Biochemist: The target is large ribosomal subunit protein bL25 from Ehrlichia ruminantium.

Target sequence: MTDQTIVKMNAELRNSVGTGPSRTLRRNGAIPAVVYGKHRSPLSIYLSDREFLSKYRSAALSTHLIELEIGEKKEYVLMRDIQKHPVTDRIQHVDFQFIDHGTEIKIEVPLVFVNEQRCVGVKKGGVLNILHRTLHIKCLPNAILQSIEVDLANLTIGHSIHVSDLNLPSEVTVVMKEHNPTLVTISGTSSDQDTSGGESSGTTTSED

Starting binder: GYSGYSAYELFLIMLRYVEKGNYEKVHEILLSITEKQAEKMRKIFEYYRDEIYPYLSPNEQGRVRRLYWMFLGIVEDQ

Folding the sequences together gives this model.
């Protein structure tokens, strides 16, 4: 989990900014972008459409530290937003944020639910309800997680996995609006008649 | 400099700078806003997210989101 894959990407400084020059860049196979941060003046740049799409399709860029090569300089950034054209789905603009290696960053990390086939509650006919597919974390750039595994093998009907149940590295802090949100639960199946020997309490299952 | 402006005035000024690609001015303004202006500006972003976005073009939506991310990245990093 401490290993970090850095995505490398070429960029160029823009000579002209605004709507007209941005439209011209897009016609020429480039994507306008900006890099911003508190302690650095913003940079207006452009990327190759083809290079960006290649990297975007091969990796979840929002969870990767990105090394932008801007001329002869290297800048370390996170991707924060992508603007897509609503009809063509082409990338219109990209936002990056400067990364200071000594400063914590906030990122949204996908949850990967594993061992569903072995899940006790699902085998007993329960319904898996995923309540969160991502988790917001705060960490230093060298501790970025690509994903967080949630093991379902021992989850039973009427039970849930909360953020507190995860084995996260100490370098990572969860930043969510809720205190200790529920990530996944298994509810029992409703029927006019419970046909299994599981009706010892008709109200112990979560609502589905 | 910008303490005499309302948060909404600064929000609109910054959106126009975003449209023009003048991100250096946006950065300058965001570094200079007071905590009172910042709190009001969070409410303006929430209002736009909840009430205004459906009436904006995709490009206008993109510019508002861009300003929001700059606000979070610069103001939160106080």

Structural biologist: All structures and changes in binding here are computed predictions, with no measurement to confirm them.

Biochemist: With the starting binder as the template, what do H27Y and W69R do?

Structural biologist: Binder His27 hydrogen-bonds to the target backbone at Gly37, Lys38 and Arg40 and rests on Pro42, while binder Trp69 lies against target Tyr36, Arg80 and Asp81. The pair is predicted to be tolerated, and the template stays. The tyrosine trades those hydrogen bonds for packing, and the arginine forms a salt bridge with target Asp81, so loss and gain may cancel.

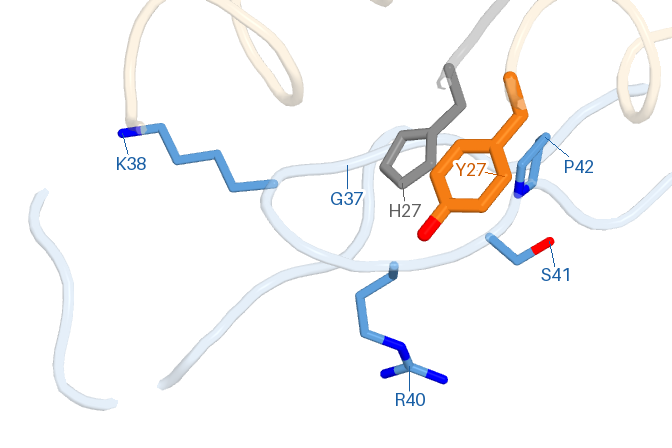
H27Y beside target Gly37, Lys38, Arg40 and Pro42, with the old side chain gray, the new one orange and target residues blue. Dashes in these pictures mark polar contacts in a single prediction; some don't hold up in repeat predictions, and the text doesn't count them.

Biochemist: What about G21E with P58N?

Structural biologist: Binder Gly21 only grazes the target, and binder Pro58 sits against target Pro86. The modelled interface improves greatly, making this mutant the template. The glutamate, in a loop, forms a salt bridge with target Arg14 and hydrogen bonds to Ser22 and the Gly18 backbone. The asparagine bonds to the backbone of target Lys84. Both supply polar groups previously absent, so either could contribute.

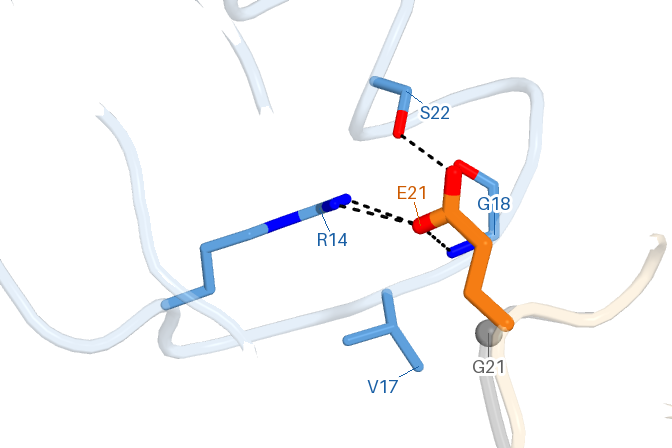
G21E among target Arg14, Val17, Gly18 and Ser22.

Biochemist: And K20T with H27D?

Structural biologist: Binder Lys20 brushes target Val17 and Gly18, while the histidine holds the target loop around Lys38. This is a far poorer predicted binder, with no reliable placement on the target. Aspartate may be too short, or wrongly charged, to replace the histidine's backbone bonds.

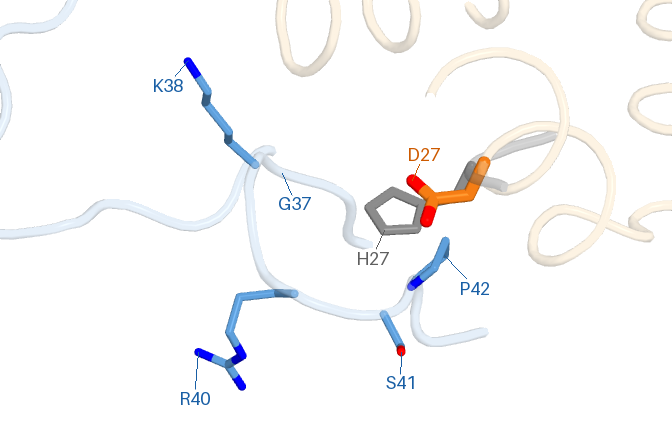
H27D beside target Gly37, Lys38, Arg40 and Pro42.

Biochemist: How do E24V and R65H fare?

Structural biologist: Binder Glu24 hardly reaches target Pro42, and binder Arg65 forms a salt bridge with target Asp81. The modelled interface deteriorates. The valine stays peripheral, and the histidine offers Asp81 only a hydrogen bond, so the lost charge pairing may be responsible.

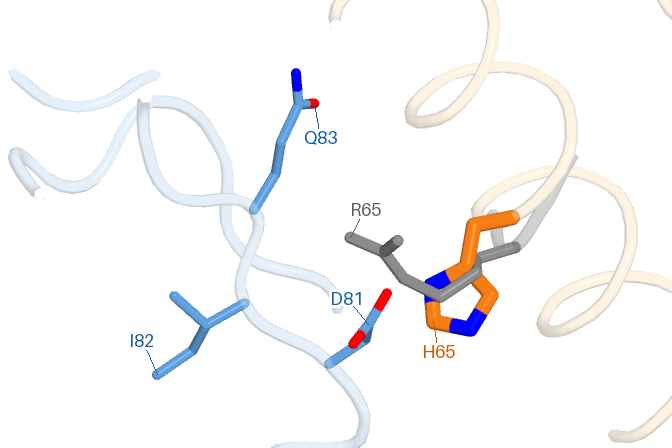
R65H near target Asp81, Ile82 and Gln83.

Biochemist: What happens with Y23L and R66Y?

Structural biologist: Binder Tyr23 lies on target Val34 and Pro42. Binder Arg66 bonds to target Gln83 and His93 and pairs with Asp95. The combination is predicted to be severely damaging, and no dependable complex emerges. Tyrosine cannot reproduce that salt bridge, but either mutation could be to blame.

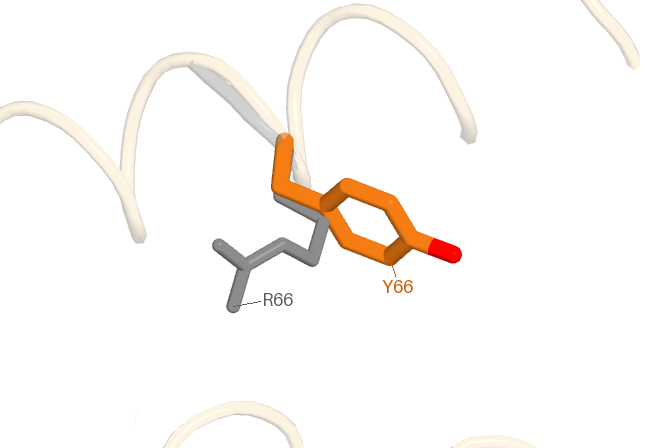
R66Y, with the old binder laid onto the new pose.

Biochemist: And N58Y, N59D and D77N together?

Structural biologist: Binder Asn58 bonds to the backbone of target Lys84, binder Asn59 bonds to target Gln83, and binder Asp77 skims target Lys38. This mutant is a better predicted binder and becomes the template. The tyrosine keeps the backbone bond and spreads across target Gln83 through Pro86, the new aspartate loses its hold on Gln83, and the new asparagine settles against Lys38. Broader packing may help, though no mutation is isolated.

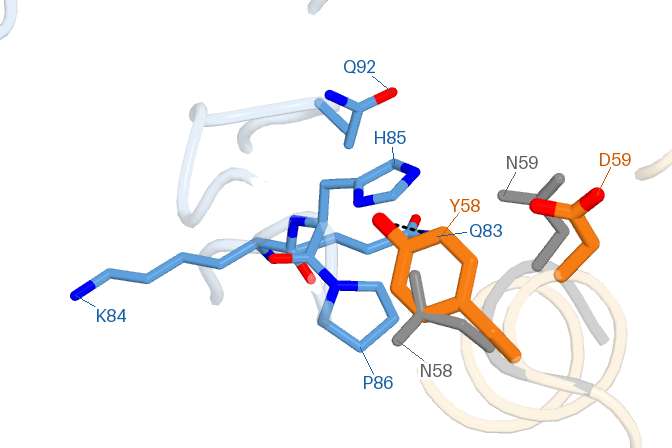
N58Y and N59D beside target Gln83, Lys84, His85 and Pro86.

Biochemist: What do E21G and N77D do?

Structural biologist: Binder Glu21 engages target Arg14, Val17, Gly18 and Ser22, and binder Asn77 touches target Lys38. The modelled interface deteriorates sharply. Both replacements make only glancing contact, and the glutamate's polar network is probably the greater loss.

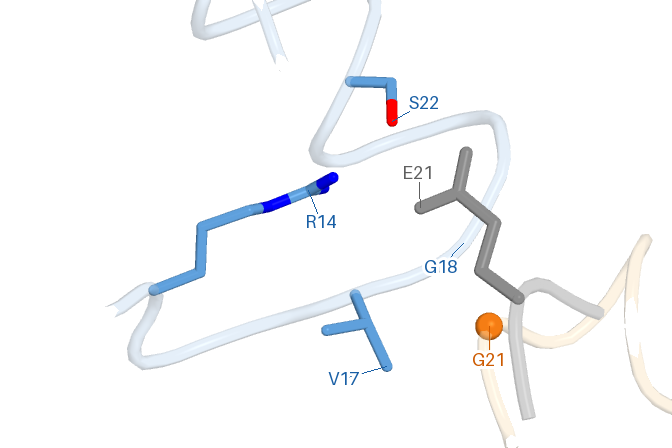
E21G among target Arg14, Val17, Gly18 and Ser22.

Biochemist: How about L12E with Y58Q?

Structural biologist: Binder Leu12 has no lasting target contact, whereas binder Tyr58 covers target Gln83 through Pro86. The result is a much poorer predicted binder. The glutamine retains only Pro86. The glutamate makes no steady contact either, but its charge might disturb the binder's own fold around helix 1.

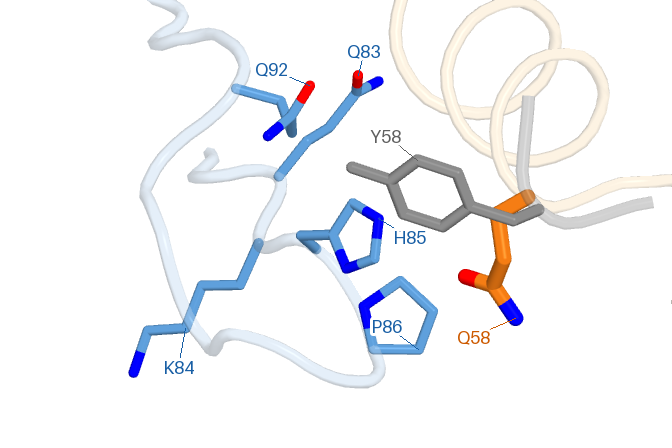
Y58Q beside target Gln83, Lys84, His85 and Pro86.

Biochemist: And Y23Q, Y58E and R65H?

Structural biologist: The tyrosines cover the target's Val34 and Pro86 patches, respectively, and the arginine pairs with target Asp81. Together these mutations are predicted to be very damaging, leaving the binder's position uncertain. Removing aromatic packing and a salt bridge at once may be too much.

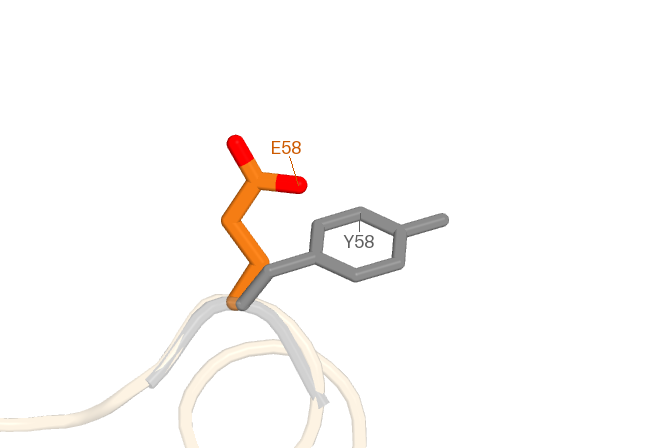
Y58E, with the old binder superimposed on the new pose.

Biochemist: What of E19A, K20N and N77D?

Structural biologist: Binder Glu19 and Lys20 skim target Val17 through Thr19, and binder Asn77 leans on target Lys38. The modelled interface is essentially unchanged, so the template stays. All the replacements touch only lightly. Tolerance of N77D here suggests that E21G drove the earlier decline.

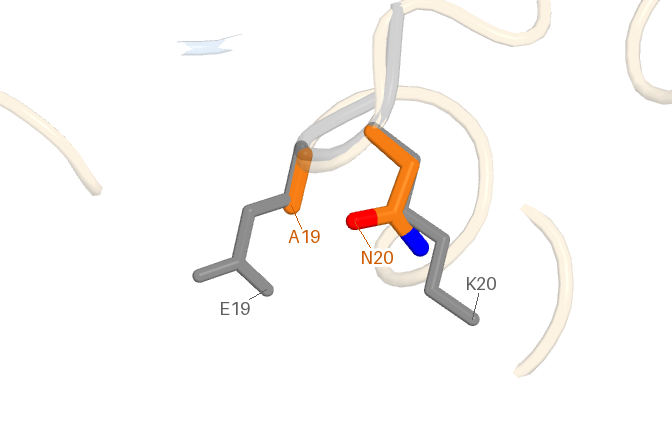
K20N and E19A on the binder.

Biochemist: What about H27I with Y68H?

Structural biologist: Binder His27 bonds to the target backbone around Lys38, and binder Tyr68 has no persistent target partner. This mutant is a poorer predicted binder. Isoleucine still meets target Pro42, but its side chain cannot hydrogen-bond, a plausible cause. The new histidine makes no steady contact.

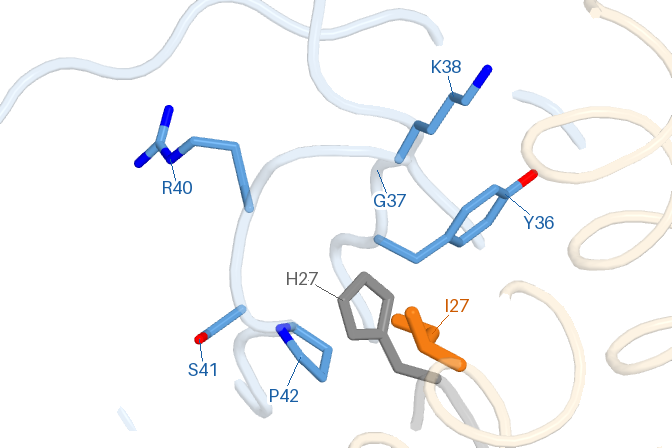
H27I beside target Gly37, Lys38, Arg40 and Pro42.

Biochemist: And Y58N with G73A?

Structural biologist: Binder Tyr58 spans target Gln83 through Pro86, while binder Gly73 scarcely reaches target Gly37, Lys38 and Gln97. The modelled interface improves, and this becomes the template. The asparagine keeps the Lys84 backbone bond and Pro86 contact on the target, and the alanine nestles against target Tyr36 and Gln97. Its methyl may fill a gap and steady helix 4, though the mutations are not tested separately.

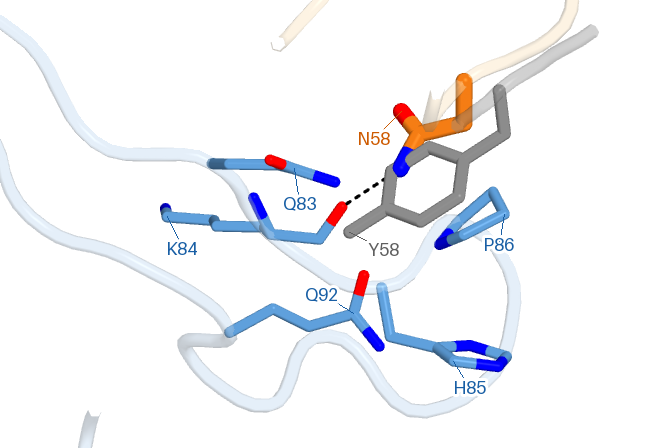
Y58N beside target Gln83, Lys84, His85 and Pro86.

Biochemist: How do K20Q and N58F fare?

Structural biologist: Binder Lys20 grazes target Val17 and Gly18, and binder Asn58 holds the backbone of target Lys84. These mutations are predicted to be tolerated, without displacing the template. The glutamine remains peripheral. The phenylalanine loses that bond but covers target Gln83 through Pro86 and Gln92, perhaps an even trade.

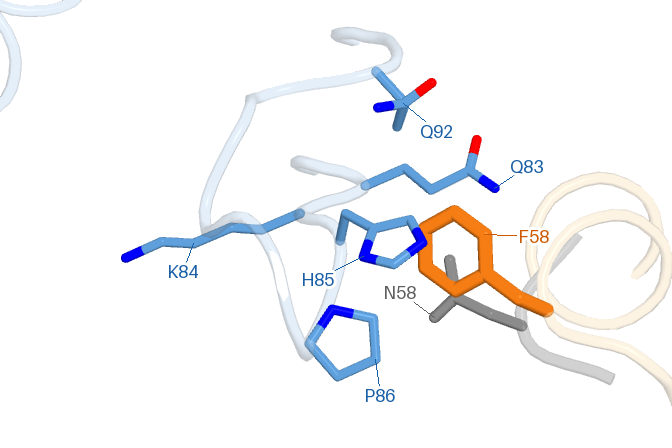
N58F near target Gln83 through Pro86 and Gln92.

Biochemist: What about N58Q with G62A?

Structural biologist: The asparagine meets target Lys84 and Pro86, and binder Gly62 just brushes target Gln83. Predicted binding is about level, and the template stays. The glutamine keeps only Pro86, while the alanine rests on Gln83. Glutamine being acceptable here casts suspicion on L12E in the earlier mutant, although the templates differ.

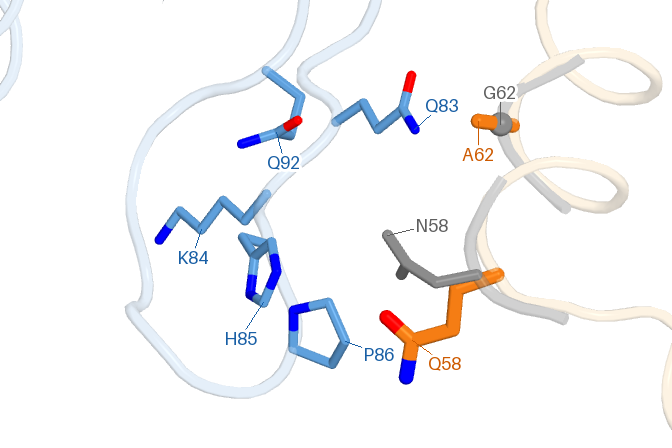
N58Q and G62A beside target Gln83, Lys84 and Pro86.

Biochemist: And L12F with V18I?

Structural biologist: Neither binder residue, both in helix 1, steadily contacts the target. The pair is predicted to be tolerated but is not carried forward. The replacements also stay off the interface and, being hydrophobic, probably preserve the fold.

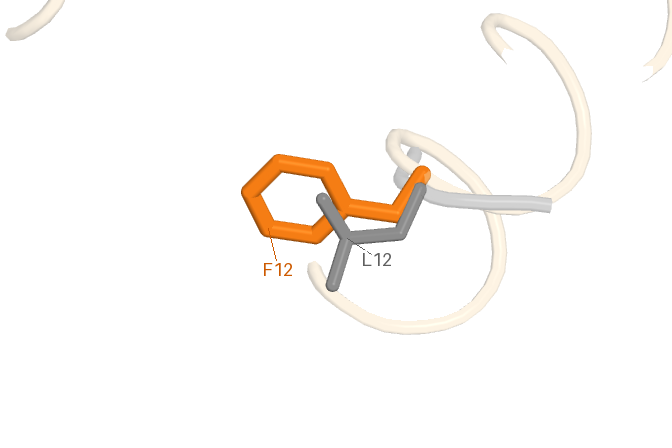
L12F on the binder.

Biochemist: What do G62T and W69N do?

Structural biologist: Binder Gly62 lies near target Gln83, and binder Trp69 covers target Tyr36, Arg80 and Asp81. Here the modelled interface deteriorates. The threonine presses on Gln83, which loses its bond to binder Arg66. The asparagine reaches only Tyr36 and, unlike the earlier arginine, offers no salt bridge, which may explain the difference.

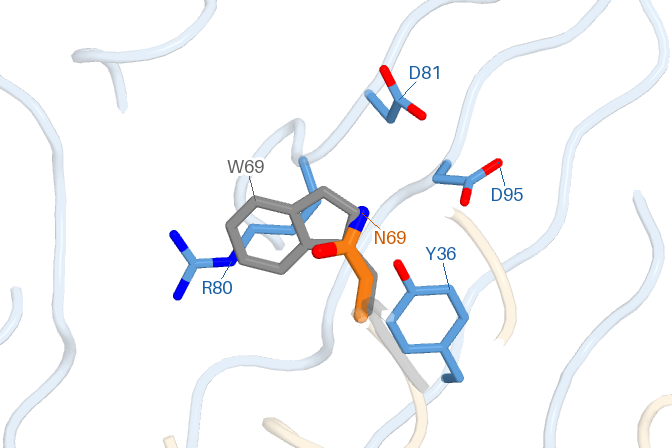
W69N near target Tyr36, Arg80 and Asp81.

Biochemist: How about Y23L with M70I?

Structural biologist: Binder Tyr23 rests on target Val34 and Pro42, and binder Met70 on target Tyr36. This is a far poorer predicted binder. Both replacements keep those partners, so their own contacts do not explain it. Binder Glu21 loses its bonds to target Gly18 and Ser22, hinting at a shifted fit.

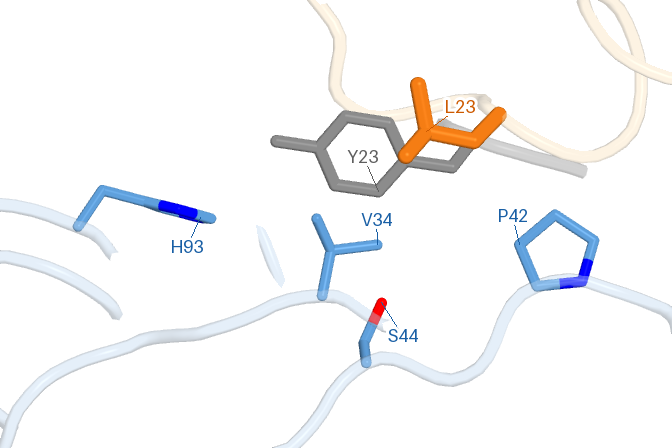
Y23L among target Val34, Pro42, Ser44 and His93.

Biochemist: And H27W, R66L and W69E?

Structural biologist: The histidine holds the target's Lys38 loop, the arginine pairs with target Asp95, and the tryptophan covers target Tyr36, Arg80 and Asp81. The set is predicted to be highly damaging, with no trustworthy arrangement of the complex. Lost polar bonds and a negative charge near Asp81 could both contribute.

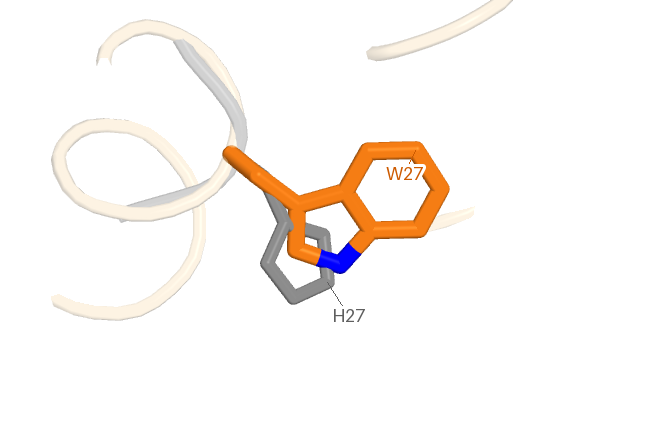
H27W, with the old binder overlaid on the new pose.

Biochemist: What happens with K20T and N77Q?

Structural biologist: Binder Lys20 skims target Val17 and Gly18, and binder Asn77 lies against target Lys38. The modelled interface holds steady, as does the template. Both replacements keep similar contacts. Since K20T is tolerated here, H27D probably caused the damage when they were paired.

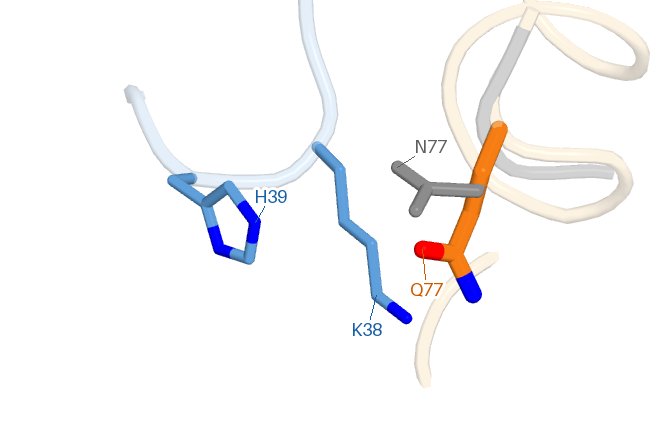
N77Q beside target Lys38 and His39.

Biochemist: Which design comes out best overall?

Structural biologist: The template carrying G21E, P58N, N59D, G73A and D77N, a far better predicted binder than the start, with a confidently modelled interface.

Its sequence is: GYSGYSAYELFLIMLRYVEKENYEKVHEILLSITEKQAEKMRKIFEYYRDEIYPYLSNDEQGRVRRLYWMFLAIVENQ

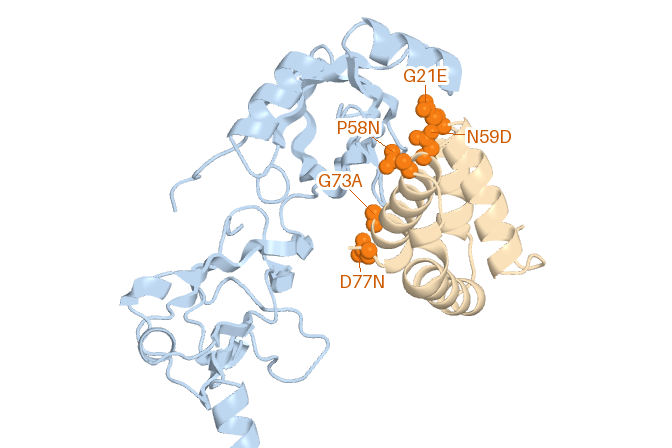
The whole final complex, with the target pale blue, the binder pale orange and side chains that differ from the start as orange spheres.

Biochemist: So what does this target want from a binder?

Structural biologist: The mutations come in groups, so individual preferences are inferred. The predictions favor glutamate at binder position 21 to engage target Arg14, Gly18 and Ser22. In helix 2, they favor tyrosine at 23 against target Val34 and Pro42, and histidine at 27 to bond with the backbone of the target's Lys38 loop.

Along helix 4, they favor arginines at 65 and 66 facing target Asp81 and Asp95. Around target Tyr36, they favor a long or broad side chain at 69, methionine at 70 and a small alanine at 73. Binder positions 20, 58 and 77 accept more variety.

They disfavor glycine at 21, leucine or glutamine at 23, aspartate or isoleucine at 27, losing either arginine, a short or acidic residue at 69, and probably a negative charge at the hydrophobic position 12.